Nanobody variants against a Pseudoteredinibacter TPR protein

The target, a tetratricopeptide repeat (TPR) protein from Pseudoteredinibacter, or possibly one domain of it: MSLDSNIAHQIEELCDRGYQLYDEQSYEAALRVFYQAWLKLPKPQAQYQQAAWVLTAIGDSYYKLSNYSQSIEALNSALHCPGGQLAFIHTRLAQAYYESGDKNSSAEHFQKAEEMDPKQTQKLAPKYRLFIKNNRLKR

The starting nanobody, numbered sequentially along its chain: QVQLVESGGGLVQVGGSLRLSCVVSGSFGGNIFMGWYRQAPGKRREMVADIDRDGGIEYAGSVKGRFTISRDNAKKTSYLQMNNVKPEDTGVYYCRLEQTGSYWGQGTQVTVSS

Here is the predicted structure of the unmutated complex.
């Protein structure tokens, strides 16, 4: 489903502002802006690829706040939106599952991310890279 | 809708330095890889460097230690600082953006002269 161009532009502007706050490490303020972008979407929101963009931004912000349950919820929702099957989203989900203690889901999503884009996991912090290596060896 | 414009290419002497810029318009502030690729005449396009929003960086082995990628998210700009350039660095340098698809700039020529 395509989105009205004026609404799409407003969402892009809001996401740009949200990520400026995110880059300043003001993640709670970034979340407020990303939720404003979410509210611009006509219901049902999940029919638009812009929903995947906004939900990913929300999930990233919750991840940085160590709110892994909300991060996981937002990122899983993003996967079900048009254009939401991205290696990057699987990577962030895997990191959030790892940090929340669900190592099985973490391994599943890291595997998916690598299958979609082998370079996706090469830049990760050493703890994730070691975890991925150990899970490949057990397979 | 998404546009990438490279600049900063040109002629540079062996051992010299050059800074390339890539400005993104039309939308993406989020979790994206920005990268630089290059192509010499008669050769395939190859990755030079990439950087994600969280600062994760990868370099091709041939440029590691000489080139530095960075990004300025407020300006939606990626930079490639090329130091100690060599003749094999000659080629067209392309900016790449990846999120819901791959987007490429028009390319900027870098020519390393002796």
């Amino acid at each position: 489903m395509s989105l009205d161009s004026n609404i799409a532009h407003q969402i892009e502007e809001l996401c740009d502002r949200g990520y400026q706050l995110y880059d300043e490490q003001s993640y709670e303020a970034a979340l407020r802006v990303f939720y404003q972008a979410w509210l611009k979407l006509p219901k049902p929101q999940a029919q638009y690829q812009q929903a995947a963009w906004v939900l990913t931004a929300i999930g990233d912000s919750y991840y940085k706040l160590s709110n892994y349950s909300q991060s996981i919820e937002a990122l899983n929702s993003a996967l079900h939106c048009p254009g939401g099957q991205l290696a990057f989203i699987h990577t962030r989900l895997a990191q959030a599952y790892y940090e929340s203690g669900d190592k099985n889901s973490s391994a599943e999503h890291f595997q998916k991310a690598e299958e979609m884009d082998p370079k996706q996991t090469q830049k990760l912090a050493p703890k994730y890279r070691l975890f991925i290596k150990n899970n490949r060896l057990k397979r | 809708q998404v546009q990438l414009v490279e600049s900063g290419g040109g002629l540079v002497q062996v051992g010299g330095s050059l800074r390339l810029s890539c400005v993104v318009s039309g939308s993406f502030g989020g979790n994206i890889f920005m990268g630089w690729y290059r192509q010499a005449p008669g050769k395939r396009r190859e990755m030079v460097a990439d950087i994600d929003r969280d600062g994760g960086i990868e370099y091709a082995g041939s440029v590691k230690g000489r080139f530095t990628i960075s990004r300025d998210n407020a300006k939606k700009t990626s930079y490639l600082q090329m130091n100690n350039v060599k003749p094999e660095d000659t080629g067209v340098y392309y900016c790449r953006l990846e999120q819901t698809g791959s987007y490429w700039g028009q390319g900027t020529q870098v020519t390393v002269s002796s």

The site is mostly helical. It includes the target's aromatic Y19, Y22, W53 and F88, acidic E12, D16, D23 and D60, and basic K64, R92, K119 and K123. All structures and binding effects here are computed and would need confirming by experiment. Each variant is compared with its parent, the best design so far.

The first replacement is S to D at position 102, in CDR3 of a starting binder that has no reliable placement on the target. In terms of binding, it presumably makes the binder superior to the parent, and it is kept. D102 makes no lasting contact with the target, so its contacts do not explain the gain.

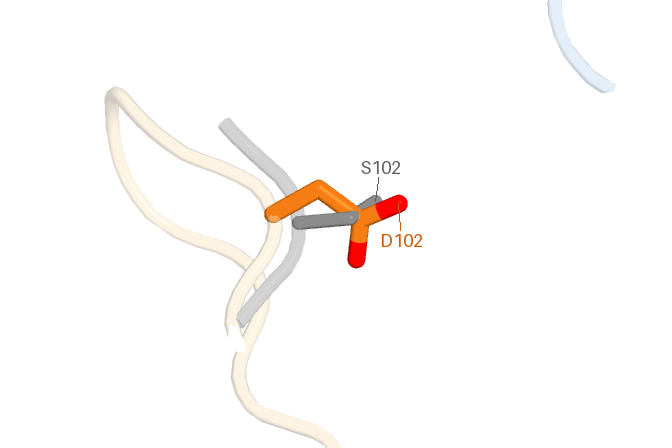
S to D at position 102, with the old binder laid onto the new pose, the old side chain gray and the new one orange; target residues, otherwise blue, are too distant to draw. In every panel, a dashed line is a polar contact in that particular model; only those that persist from model to model count as bonds in the text.

Next come R to Y at position 96 and Y to S at position 103, both in CDR3. R96 sits near the like-charged target K119, and Y103 grazes target Q49 and W53. Predicted binding deteriorates. The variant has no settled pose despite removing an apparent repulsion, and neither replacement can be blamed alone.

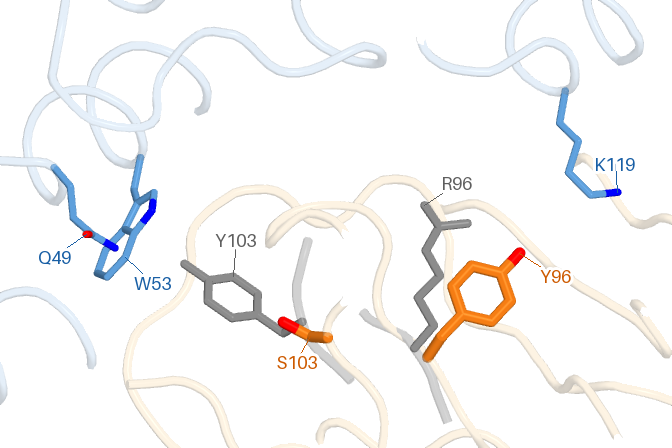
R to Y at position 96 and Y to S at position 103, with target Q49, W53 and K119.

In CDR1, G29 lightly touches target Y19. Introducing G to F at position 29 keeps the predicted affinity about level, and the parent stays. The ring only brushes target D16 and Y19. Elsewhere, binder S27 meets target W53, binder F33 meets target Q120, and binder D54 forms a salt bridge with target R92, all without clear benefit.

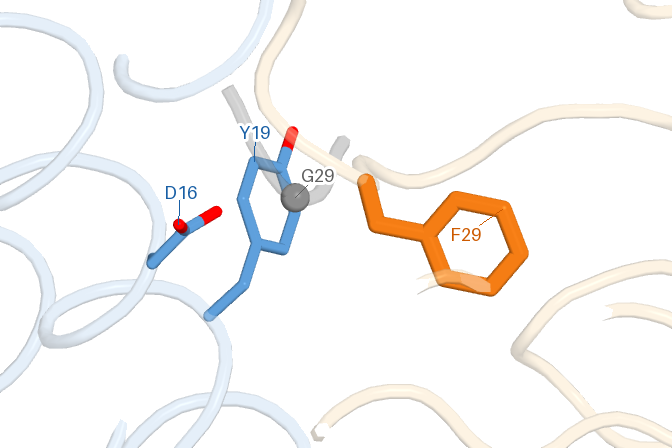
G to F at position 29, with target D16 and Y19.

In CDR2, D50 forms a salt bridge with target K123. If D to E at position 50 is introduced, the computed verdict is impaired binding. The binder loses its defined placement. Since the charge is unchanged, the shorter reach of aspartate probably matters.

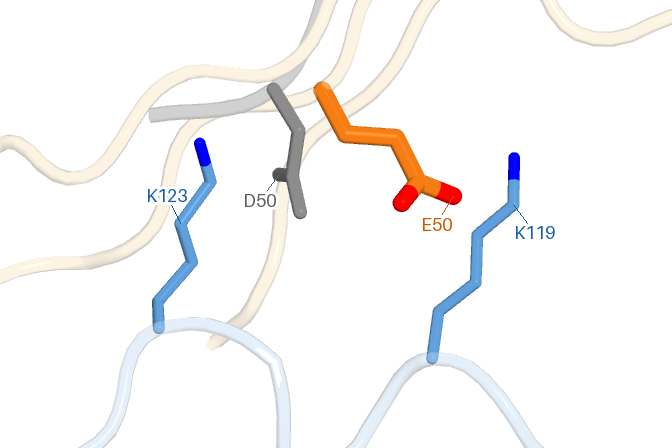
D to E at position 50, with target K119 and K123.

Another variant combines G to D at position 30, where CDR1 skims target Y19, with R to E at position 96, near target K119. The pair presumably makes the binder far inferior to the parent. No dependable pose emerges. An acid might be expected to suit the nearby lysine, but any such benefit is absent or outweighed.

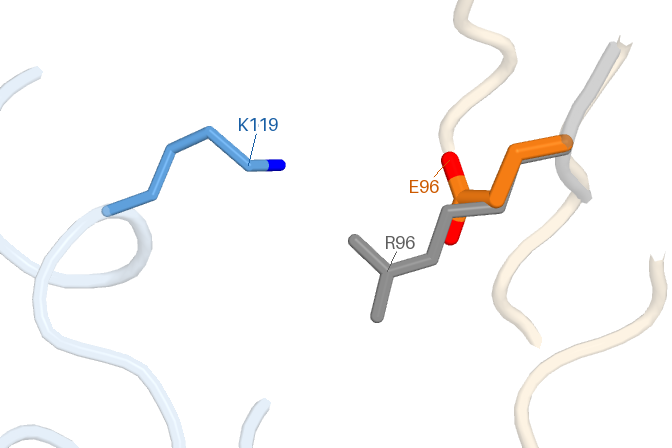
R to E at position 96, with the variant laid onto the earlier design's pose beside target K119.

D52, in CDR2, makes only marginal contact with target K123. After D to N at position 52, modelled binding remains comparable, and the parent is retained. N52 has no persistent partner. Binder S27 takes over from binder F28 against target W53, and binder F33 reaches target Q120. The charge at 52 seems dispensable in this parent.

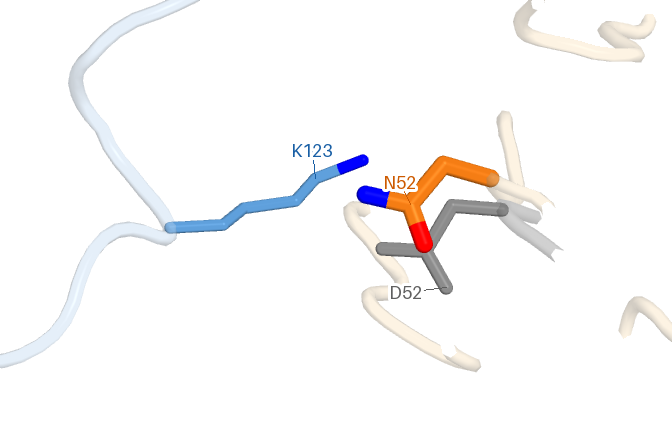
D to N at position 52, with target K123.

In CDR1, the backbone of G26 hydrogen-bonds to target E12, while G30 grazes target Y19. Introducing G to A at position 26 with G to R at position 30 lowers the predicted affinity. The placement becomes uncertain. The loop may need glycine's small size or flexibility at one or both positions.

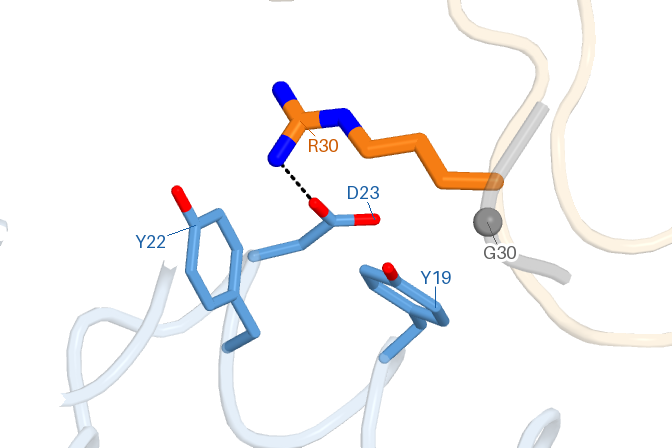
G to R at position 30, with target Y19, Y22 and D23.

N31, also in CDR1, has no consistent contact with the target. With N to F at position 31, the computed verdict is improvement, and this variant becomes the parent. F31 has no regular partner either, but binder F33 now rests against target Q120 and binder D54 pairs with target R92. The effect may be indirect, through loop shape. Both contacts also appear with phenylalanine at 29, without a gain, so they are not a full explanation.

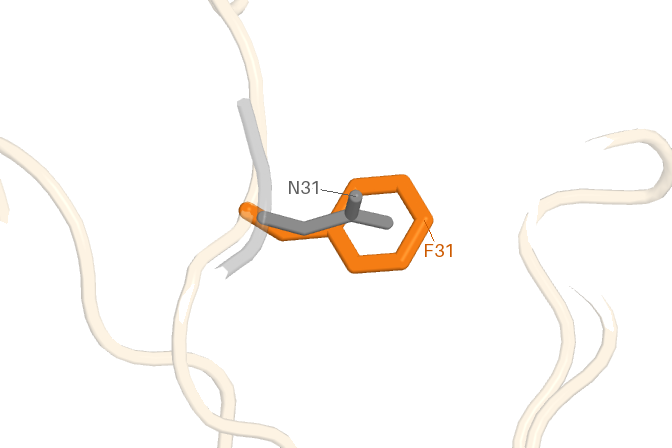
N to F at position 31, with no target residue near enough to draw.

S to D at position 27 alters a CDR1 residue at the fringe of target E12 and W53. It is expected to leave the binder far inferior to the parent. No reliable pose remains, plausibly because the new carboxylate is repelled by target E12.

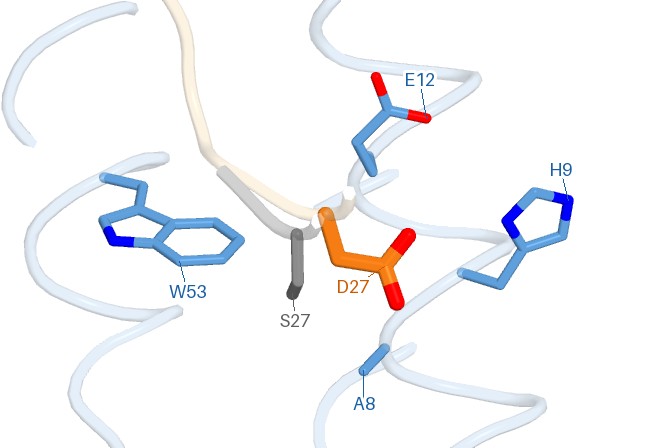
S to D at position 27, with target A8, H9, E12 and W53.

In CDR2, D54 forms salt bridges with target K64 and R92. After D to L at position 54, predicted binding deteriorates sharply. The binder no longer settles into a clear position. Leucine cannot pair with either basic residue, which suggests that these bridges are an anchor.

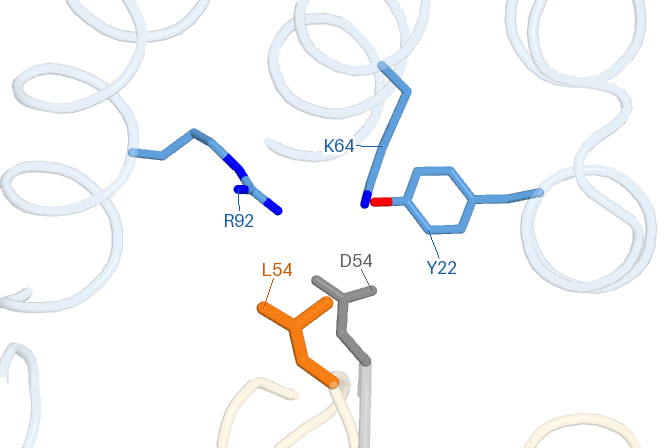
D to L at position 54, with target Y22, K64 and R92.

Binder G29 now lightly touches target Y19 and W53. Introducing G to P at position 29 lowers the modelled affinity. Proline holds no stable contact with the target. Since the bulkier phenylalanine is tolerated in an earlier parent, backbone restriction is a likelier cause than size.

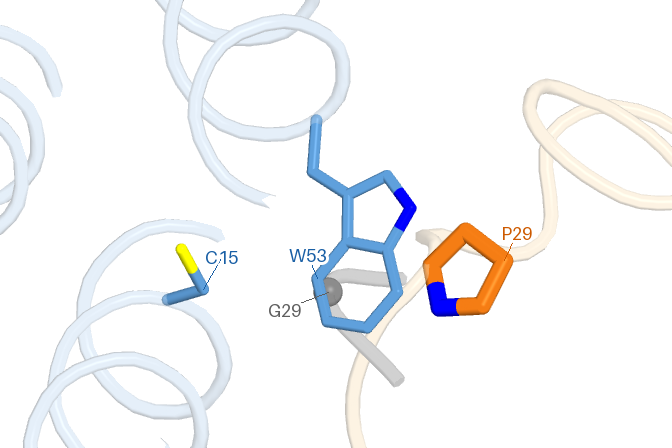
G to P at position 29, with target C15 and W53.

The next variant joins R to K at position 53, in CDR2, with T to F at position 100, in CDR3. R53 lies against target Y19 and forms a salt bridge with target D23. T100 sits against target A52, W53 and L86, and hydrogen-bonds to that tryptophan. The computed verdict is a large improvement, and both replacements are carried forward.

K53 has different partners, lying along target Y22 and F88 and pairing with target D60. F100 gives up the hydrogen bond, keeps the threonine's neighbours and adds target T56. Elsewhere, binder F28 gains contact with target D16 and binder E58 bridges to target K123, while binder F33 leaves target F88. The ring probably fills a largely nonpolar patch more fully, and lysine may fit better between the aromatics on its way to the acid. The two contributions cannot be separated.

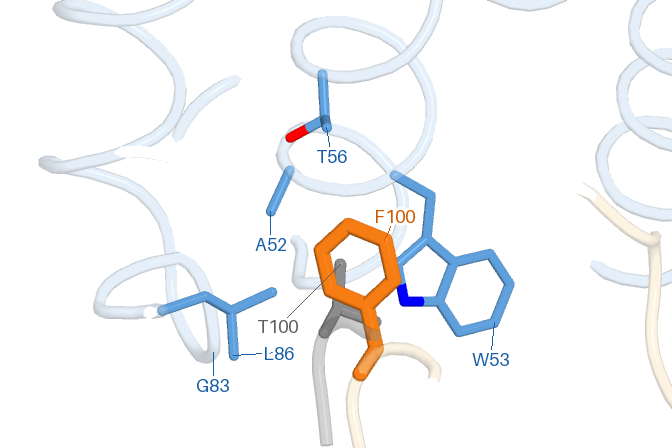
T to F at position 100, with target A52, W53, T56, G83 and L86.

In this parent, G29 brushes target D16 and Y19. G to T at position 29 presumably makes the binder far inferior. T29 leans on target W53 and binder R71 gains a salt bridge with target D23, but binder F28 loses its hold on target C15, D16 and Y19. Like proline, the branched threonine may constrain the loop, here at the cost of a valuable neighbour's contacts.

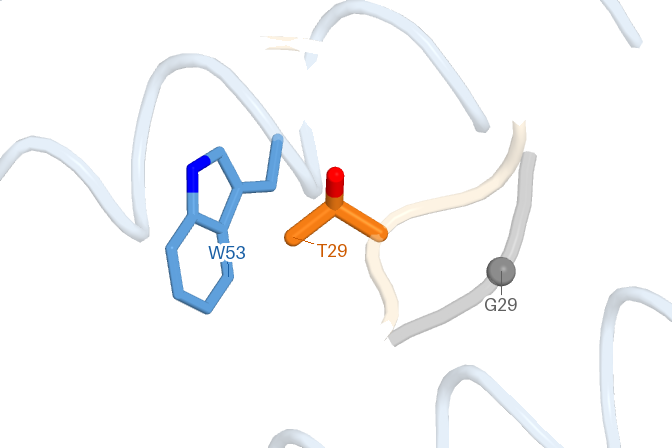
G to T at position 29, with the old binder laid onto the new pose beside target W53.

In CDR2, I57 just reaches target K123, and E58 forms a salt bridge with it. After I to E at position 57 and E to Q at position 58, predicted binding remains comparable, and neither is adopted. E57 stays peripheral, while Q58 hydrogen-bonds to target Q122 and lies against both it and K123. The backbone of binder G29 also gains a hydrogen bond to target D16. These contacts may offset the lost bridge.

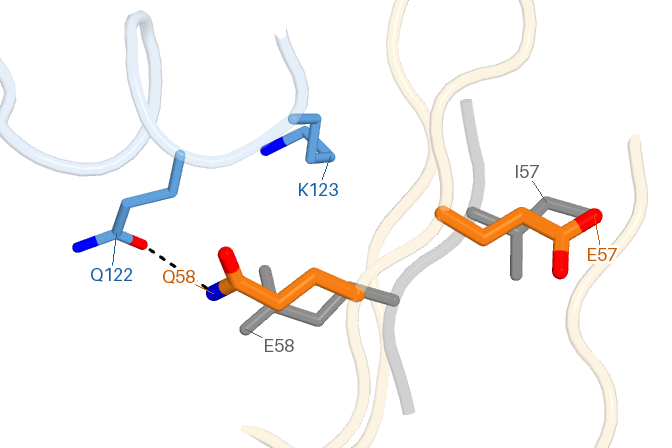
I to E at position 57 and E to Q at position 58, with target Q122 and K123.

Binder G30 still grazes target Y19. Introducing G to D at position 30, this time alone, greatly lowers the predicted affinity. The pose becomes indeterminate, perhaps because a side chain crowds the loop or brings negative charge toward target D60. This replacement could account for the earlier loss alongside glutamate at 96, although the parent differs.

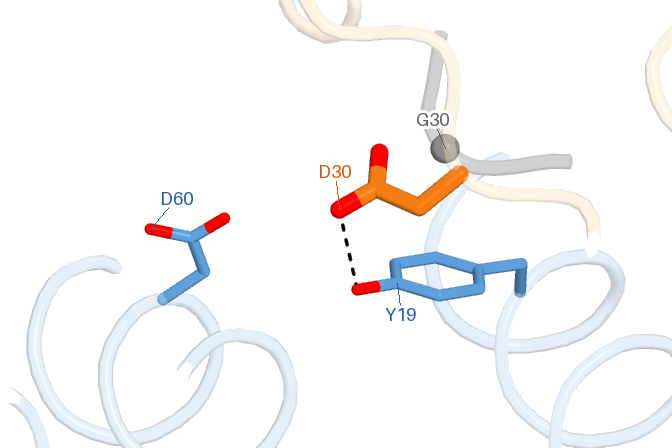
G to D at position 30, with target Y19 and D60.

In CDR1, F33 rests against target K119 and Q120. If F to Y at position 33 is introduced, the computed verdict is essentially no change, and the parent stands. Y33 stays against target K119 and hydrogen-bonds to its backbone, while binder K53 gains a hydrogen bond to target Y19. The lost packing with target Q120 may cancel these additions.

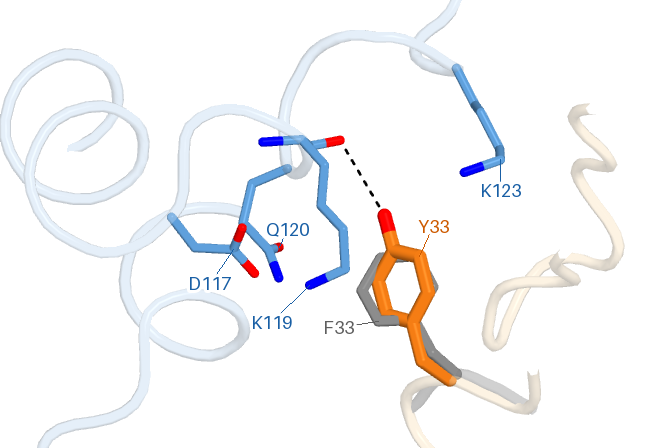
F to Y at position 33, with target D117, K119, Q120 and K123.

The best design carries N to F at position 31, R to K at position 53, T to F at position 100 and S to D at position 102. It has a confidently modelled interface and is predicted to bind far better than the start.

Its sequence: QVQLVESGGGLVQVGGSLRLSCVVSGSFGGFIFMGWYRQAPGKRREMVADIDKDGGIEYAGSVKGRFTISRDNAKKTSYLQMNNVKPEDTGVYYCRLEQFGDYWGQGTQVTVSS

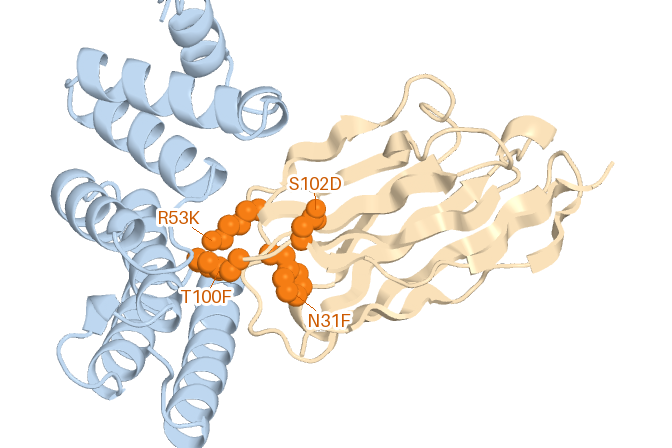
The whole final complex, with the target pale blue, the binder pale orange and side chains that differ from the start as orange spheres.

The predictions favor a binder that combines aromatic packing with matched charges. Binder F28 covers target C15, D16, Y19 and W53, and binder F100 covers target A52, W53, T56 and L86. Binder I32 meets target F88, and either phenylalanine or tyrosine at 33 serves against target K119. Lysine at 53, favored jointly with F100, reaches target D60. The target's basic residues call for acids, most clearly aspartate at 54 for K64 and R92 and aspartate at 50 for K123. Binder F31 and D102 are favored without direct contacts, while positions 52, 57 and 58 tolerate the polar replacements tried. Binder E98 and framework N73 and K76 engage target K119, D23 and D16 respectively, but their importance is untested, as is that of binder R96 alone.

The predictions argue against aspartate at 27 or 30, proline or threonine at 29, a longer acid at 50 and leucine at 54. Keeping the CDR1 glycines is the safer choice, probably because they let the loop present F28 to the target.